# Designing a minibinder for single-stranded DNA-binding protein

The target is a single-stranded DNA-binding protein from Micrococcales. Its binding site lies mostly on beta strands, where aromatic and aliphatic side chains sit among charged ones, many of them arginines.

Target sequence: MAPVRNEVVLWGRLSAPAEQRELPSGDVIVTLRVVVARPAGPRRSSGSSTSRDSSPDSKVRSPGVDTIDVVCWSASTRRVALRLVGGEQIEVEGALRRRFFAAAAGRQSRYEVEATRVRRRGGRRRTSA

Starting 74-residue minibinder: SAEEALEEVFGIDLSNLSREELRRLYAEAARRLRREGGFTPEEFADQAHYNQRYNGSSAAFSQEEILEIARRAL

Folding the sequences together gives this model.
Amino acid sequence: MAPVRNEVVLWGRLSAPAEQRELPSGDVIVTLRVVVARPAGPRRSSGSSTSRDSSPDSKVRSPGVDTIDVVCWSASTRRVALRLVGGEQIEVEGALRRRFFAAAAGRQSRYEVEATRVRRRGGRRRTSA
Amino acid sequence: SAEEALEEVFGIDLSNLSREELRRLYAEAARRLRREGGFTPEEFADQAHYNQRYNGSSAAFSQEEILEIARRAL
């Protein structure tokens, strides 16, 4: 059997507090959106730059962002996510999942990250007990 | 195609199906996705259960029940 892998690691900013939702099935999930800076693409490694941004000599010239939807199904990931504050730097580990649904415009699907681990990054925001 | 099959079998509103109607739908979907996309019963059951939990259904089956439906259909 060929090896399989579906692993996502995100390092980014939590855009807003995570939201707990009860699904029609009765399951409880927590959703969050992670803002991930895009790296400047590998344009050239030969030292030539054509991008105009505010960081001369920067390896990241004009980072756009991706806003990635994350869903937490387990009690442990939900609990961590609910303690997070909007604006925090976080790390999410999980797998890419596609879901399908009926919408007014017809059949649709979305890709979301199903989290297996969620944690703060940047230690200083944690309160010591 | 596999993509068309995925959208057609999983993009359906399940909220008004009886348990027997849903069982038949899952059996037919499992056969179709095996034929058109090479889905194993395990792969089918995982995706079907995920969508069922997210979207809701009037006659929810567990993932193990969906797997059994798929295995019997194939």

All structures and binding outcomes here are computed, not measured. Each round makes one substitution in the template, the best binder so far.

## Round 1: L to W at position 6

Q: How does L to W at position 6, in helix 1, fare?

A: It underperforms in silico. Binder L6 rests against target F100, and the tryptophan variant cannot be placed reliably. The larger side chain may not fit.

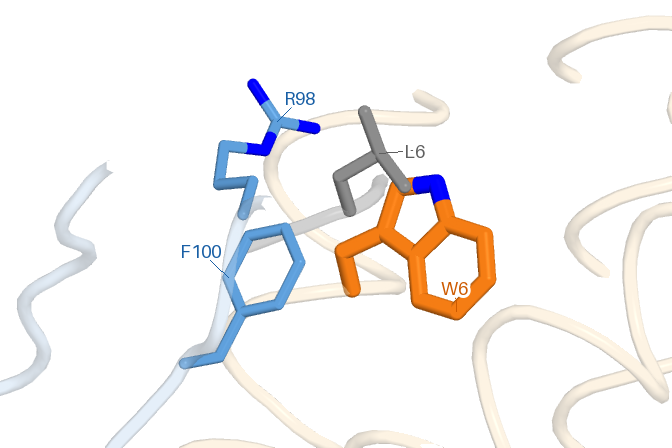
L to W at position 6 near target R98 and F100, with the old side chain gray, the new one orange and target residues blue. These views use one predicted model apiece and draw its polar contacts as dashes; the description keeps to bonds found in a majority of the models.

## Round 2: F to P at position 10

Q: What follows from F to P at position 10, also in helix 1?

A: The variant comes out far behind in the prediction. Its pose is uncertain, but proline removes a ring that lay against target F100 and probably disturbs the helix.

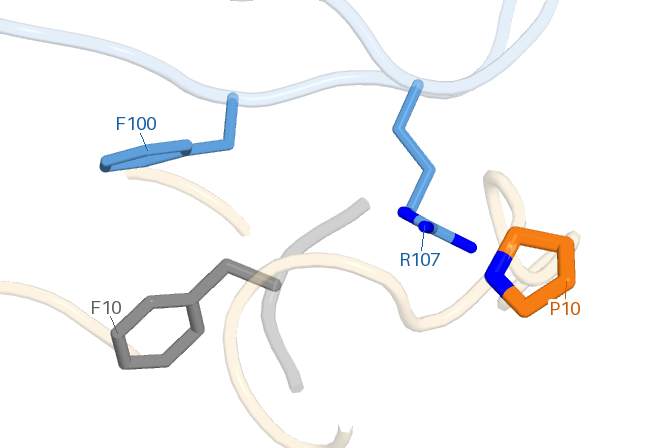
F to P at position 10, overlaid on the earlier pose, with target F100 and R107.

## Round 3: R to F at position 53

Q: What does R to F at position 53 do in helix 3?

A: It underperforms the template in silico. Binder R53 forms a salt bridge with target D27, leans on W73 and hydrogen-bonds through its backbone to S25. No dependable pose emerges for phenylalanine, though the missing charge is a plausible cause.

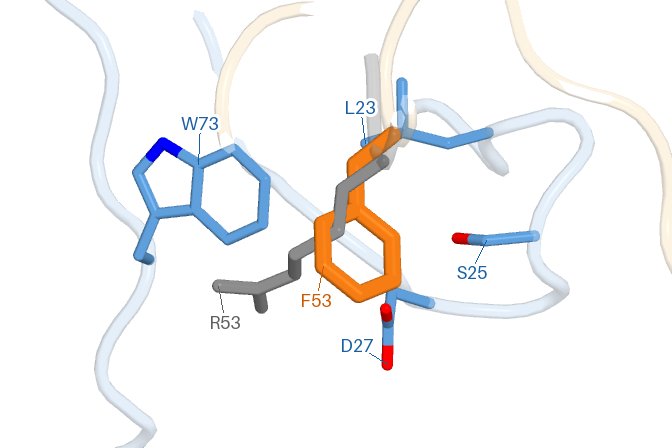
R to F at position 53, with target L23, S25, D27 and W73.

## Round 4: E to L at position 7

Q: How does E to L at position 7, in helix 1, compare?

A: It comes out ahead in the prediction and becomes the template. Glutamate only grazes target R98, F100 and R107, whereas leucine settles against F100, R107 and Q108. Added nonpolar packing likely explains the gain.

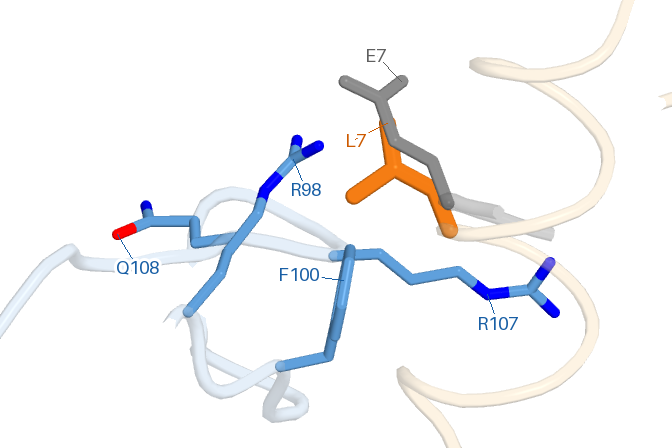
E to L at position 7, with target R98, F100, R107 and Q108.

## Round 5: Y to H at position 54

Q: What comes of Y to H at position 54, in helix 3?

A: The two are about level in the prediction, so the template stays. Tyrosine contacts target L23, I29, W73 and R99 and hydrogen-bonds to E112. Histidine keeps W73 and R99 and hydrogen-bonds to R99, perhaps offsetting its smaller reach.

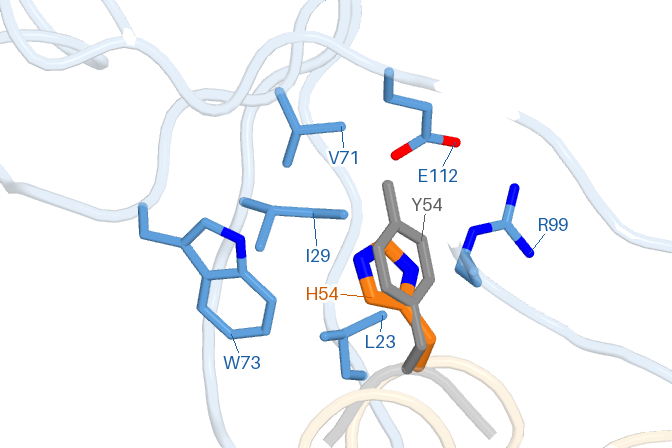
Y to H at position 54, with target L23, I29, W73, R99 and E112.

## Round 6: E to A at position 8

Q: Where does E to A at position 8, in helix 1, leave the design?

A: Alanine outperforms glutamate in silico and is carried forward. Glutamate lies against target R107, which alanine hardly reaches, so contacts do not explain the gain. Alanine's preference for helices may contribute.

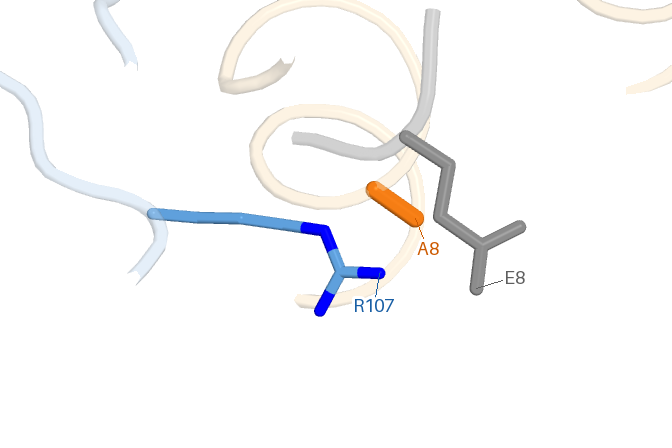
E to A at position 8, with target R107.

## Round 7: R to G at position 53

Q: What is the effect of R to G at position 53?

A: In silico, it underperforms by a wide margin. Glycine makes a backbone hydrogen bond to target S25, and binder Y50 gains a hydrogen bond to target E112. These apparently cannot replace arginine's salt bridge to target D27 and contact with W73. Glycine may also loosen the helix.

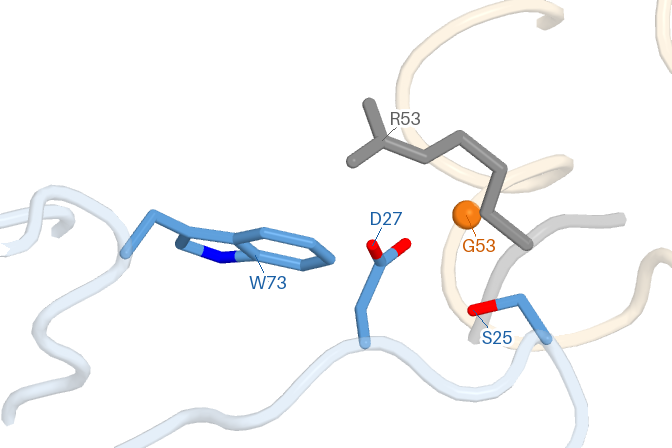
R to G at position 53, with target S25, D27 and W73.

## Round 8: Q to A at position 47

Q: How does Q to A at position 47, in helix 3, perform?

A: It comes out behind in the prediction. Glutamine hydrogen-bonds to the backbone of target R98 and touches F100, while alanine merely brushes R97. Binder Y50 also loses target R99, and binder N51 loses its hold on target F100, suggesting that glutamine helps seat the helix.

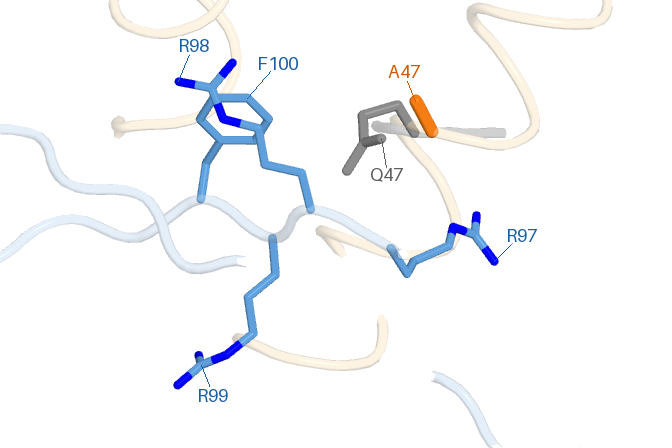
Q to A at position 47, with target R97, R98, R99 and F100.

## Round 9: L to K at position 7

Q: What happens with L to K at position 7?

A: Lysine underperforms leucine in silico. It still meets target F100 and R107, but loses Q108 and brings a positive charge near R98, which probably repels it.

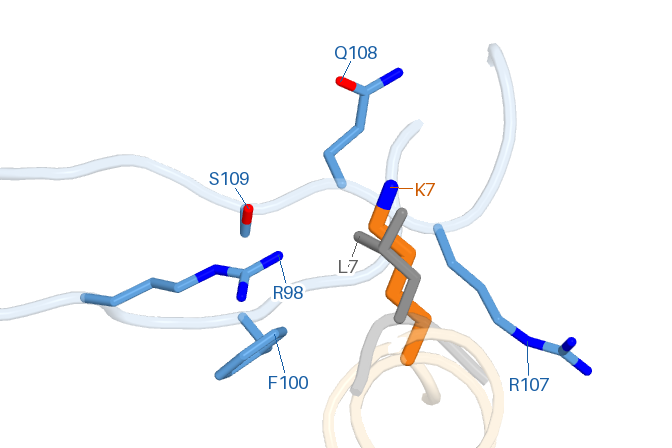
L to K at position 7, with target R98, F100, R107 and Q108.

## Round 10: I to L at position 12

Q: How does I to L at position 12, in a loop, turn out?

A: The substitution comes out behind in the prediction. Both side chains only skim target A102 and R107, leaving the difference unexplained by contacts.

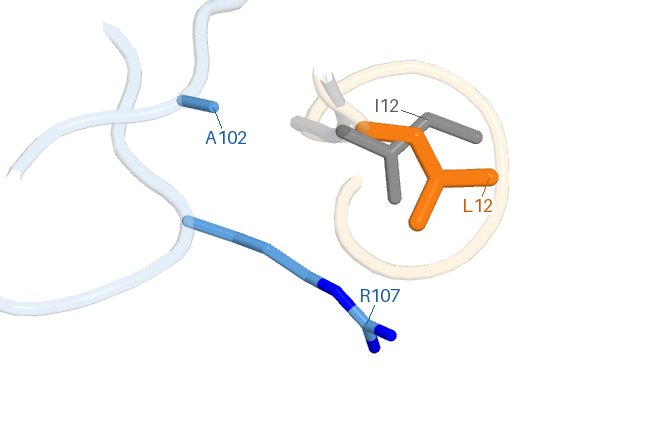
I to L at position 12, with target A102 and R107.

## Round 11: Y to E at position 54

Q: What does Y to E at position 54 bring?

A: This variant underperforms in silico. Glutamate forms a salt bridge with target R99 and touches F101, but gives up I29 and W73. Binder Y50 gains a hydrogen bond to target E112, while binder R53 loses its salt bridge and binder N55 its bond to the target F100 backbone. The new interactions seem too little compensation.

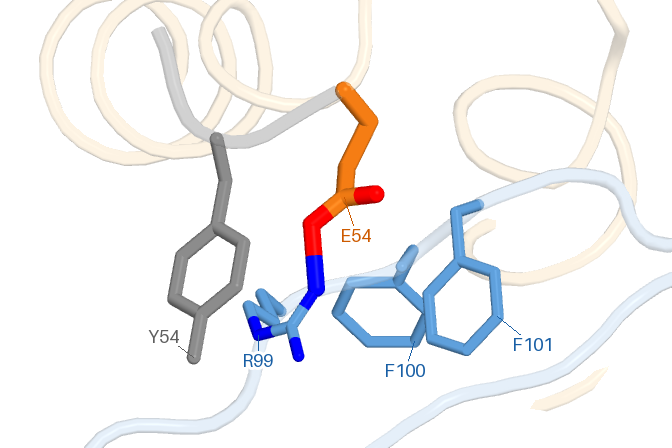
Y to E at position 54, the old binder overlaid on the new pose, with target R99, F100 and F101.

## Round 12: R to Y at position 53

Q: How does R to Y at position 53 fare?

A: Tyrosine comes out far behind in the prediction. The variant has no trustworthy pose. A ring could in principle lie against target W73, but cannot reproduce arginine's salt bridge with target D27, a likely weakness shared with phenylalanine and glycine.

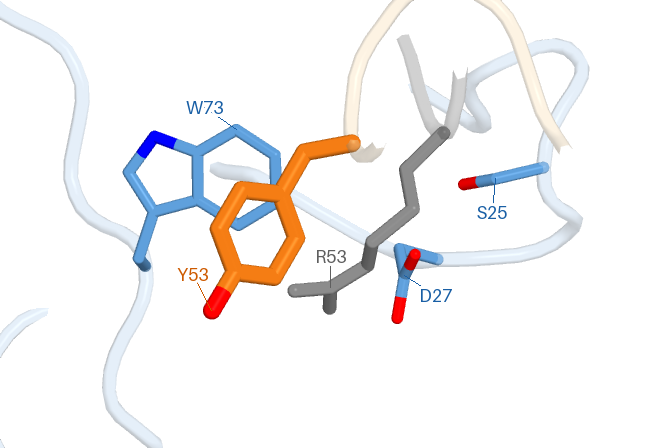
R to Y at position 53, with target S25, D27 and W73.

## Round 13: E to W at position 3

Q: What results from E to W at position 3, in helix 1?

A: It underperforms heavily in silico. Tryptophan lies against target R98 and F100, but glutamate's salt bridge with R98 is gone. Charge pairing appears to matter more here than added surface.

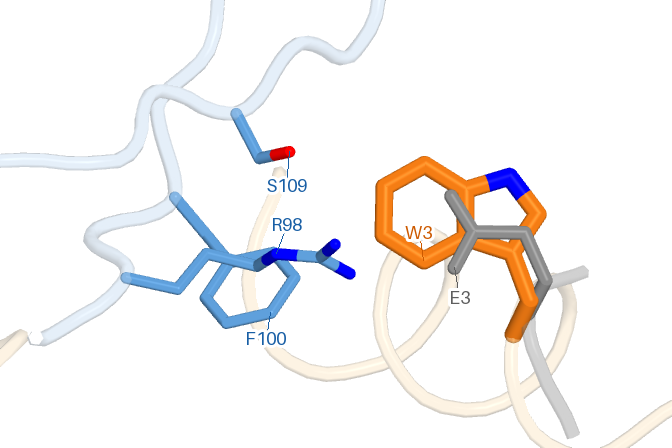
E to W at position 3, with target R98, F100 and S109.

## Round 14: Y to W at position 54

Q: How does Y to W at position 54 compare?

A: It comes out far ahead in the prediction and becomes the template. Tryptophan keeps tyrosine's contacts with target I29, W73 and R99 and extends to L23, V71 and E112. Its broader ring system probably fills this partly nonpolar patch more completely.

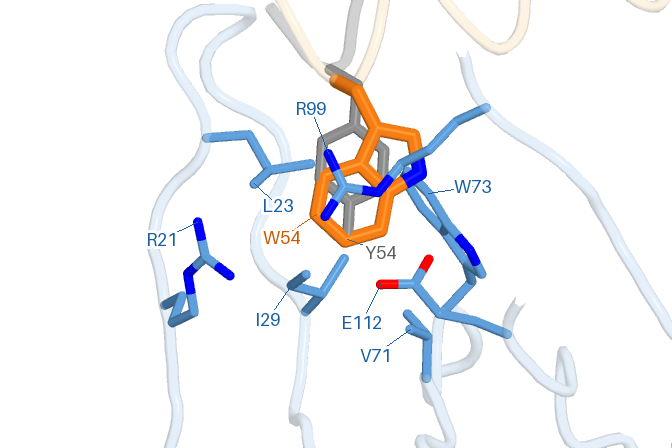
Y to W at position 54, with target L23, I29, V71, W73, R99 and E112.

## Round 15: E to Y at position 3

Q: What happens with E to Y at position 3?

A: In the prediction, it comes out far behind. Tyrosine touches target R98 and F100 and hydrogen-bonds to S109. As with tryptophan, the lost salt bridge to R98 is the likely cost.

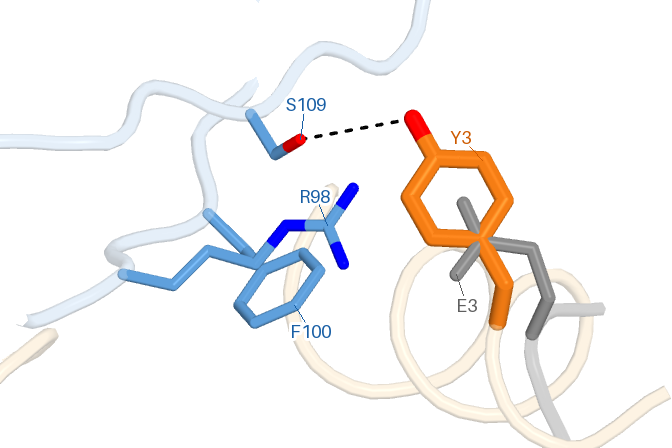
E to Y at position 3, with target R98, F100 and S109.

## Round 16: W to R at position 54

Q: What is the effect of W to R at position 54?

A: Arginine greatly underperforms tryptophan in silico. It forms a salt bridge with target E112, but sits near the positive R99 and loses L23, I29 and V71. Binder Y50 pulls away from target W73 and R99 while gaining a hydrogen bond to E112, and the backbone bond to target S25 shifts from binder R53 to G56. Lost packing and repulsion probably outweigh the new bonds.

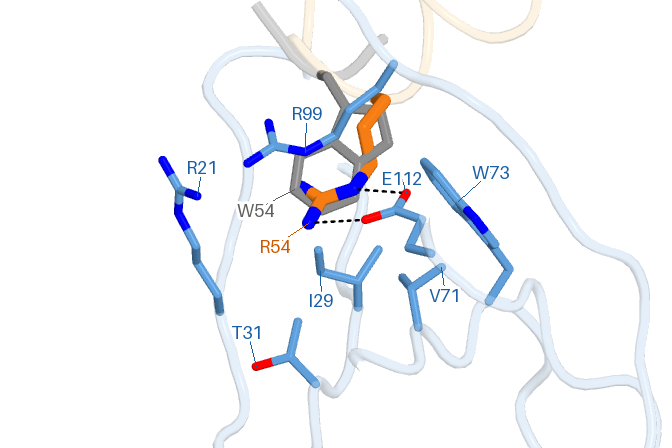
W to R at position 54, with target I29, V71, W73, R99 and E112.

## Round 17: N to H at position 51

Q: How does N to H at position 51, in helix 3, perform?

A: It comes out behind in the prediction. Histidine preserves asparagine's contact with target F100 and the hydrogen bond to its backbone, and adds R99. However, binder Q47 loses its hold on target R98 and F100, and binder Y50 loses target W73. The bulkier ring may displace its neighbours.

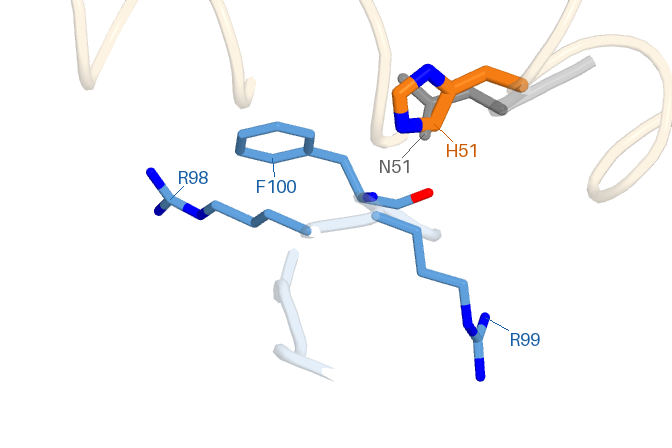
N to H at position 51, with target R98, R99 and F100.

## The resulting design

The best design combines E to L at position 7, E to A at position 8 and Y to W at position 54. It far outperforms the start in silico, with a confidently modelled interface.

Final sequence: SAEEALLAVFGIDLSNLSREELRRLYAEAARRLRREGGFTPEEFADQAHYNQRWNGSSAAFSQEEILEIARRAL

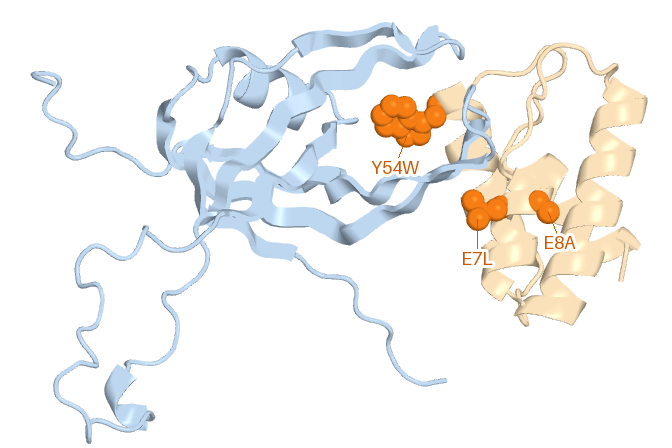
The final complex, with the target pale blue, the binder pale orange and side chains that differ from the start as orange spheres.

## What this target wants

On binder helix 1, the predictions favor nonpolar L6, L7 and F10 around target F100, an acidic residue at position 3 to pair with target R98, and alanine over glutamate at position 8.

On helix 3, they favor a broad aromatic at position 54 for the patch around target W73, and arginine at position 53 beside target D27. The amides of binder Q47, N51 and N55 hydrogen-bond to the target's strand backbone. Binder D46 pairs with target R97 and binder Y50 lies against target W73, R97 and R99, though positions 46, 50 and 55 are untested.

The predictions disfavor aromatics in place of the charges at binder positions 3 and 53, lysine at 7, either charge at 54, extra bulk at 6 or 51, alanine at 47, leucine at 12, and proline at 10 or glycine at 53.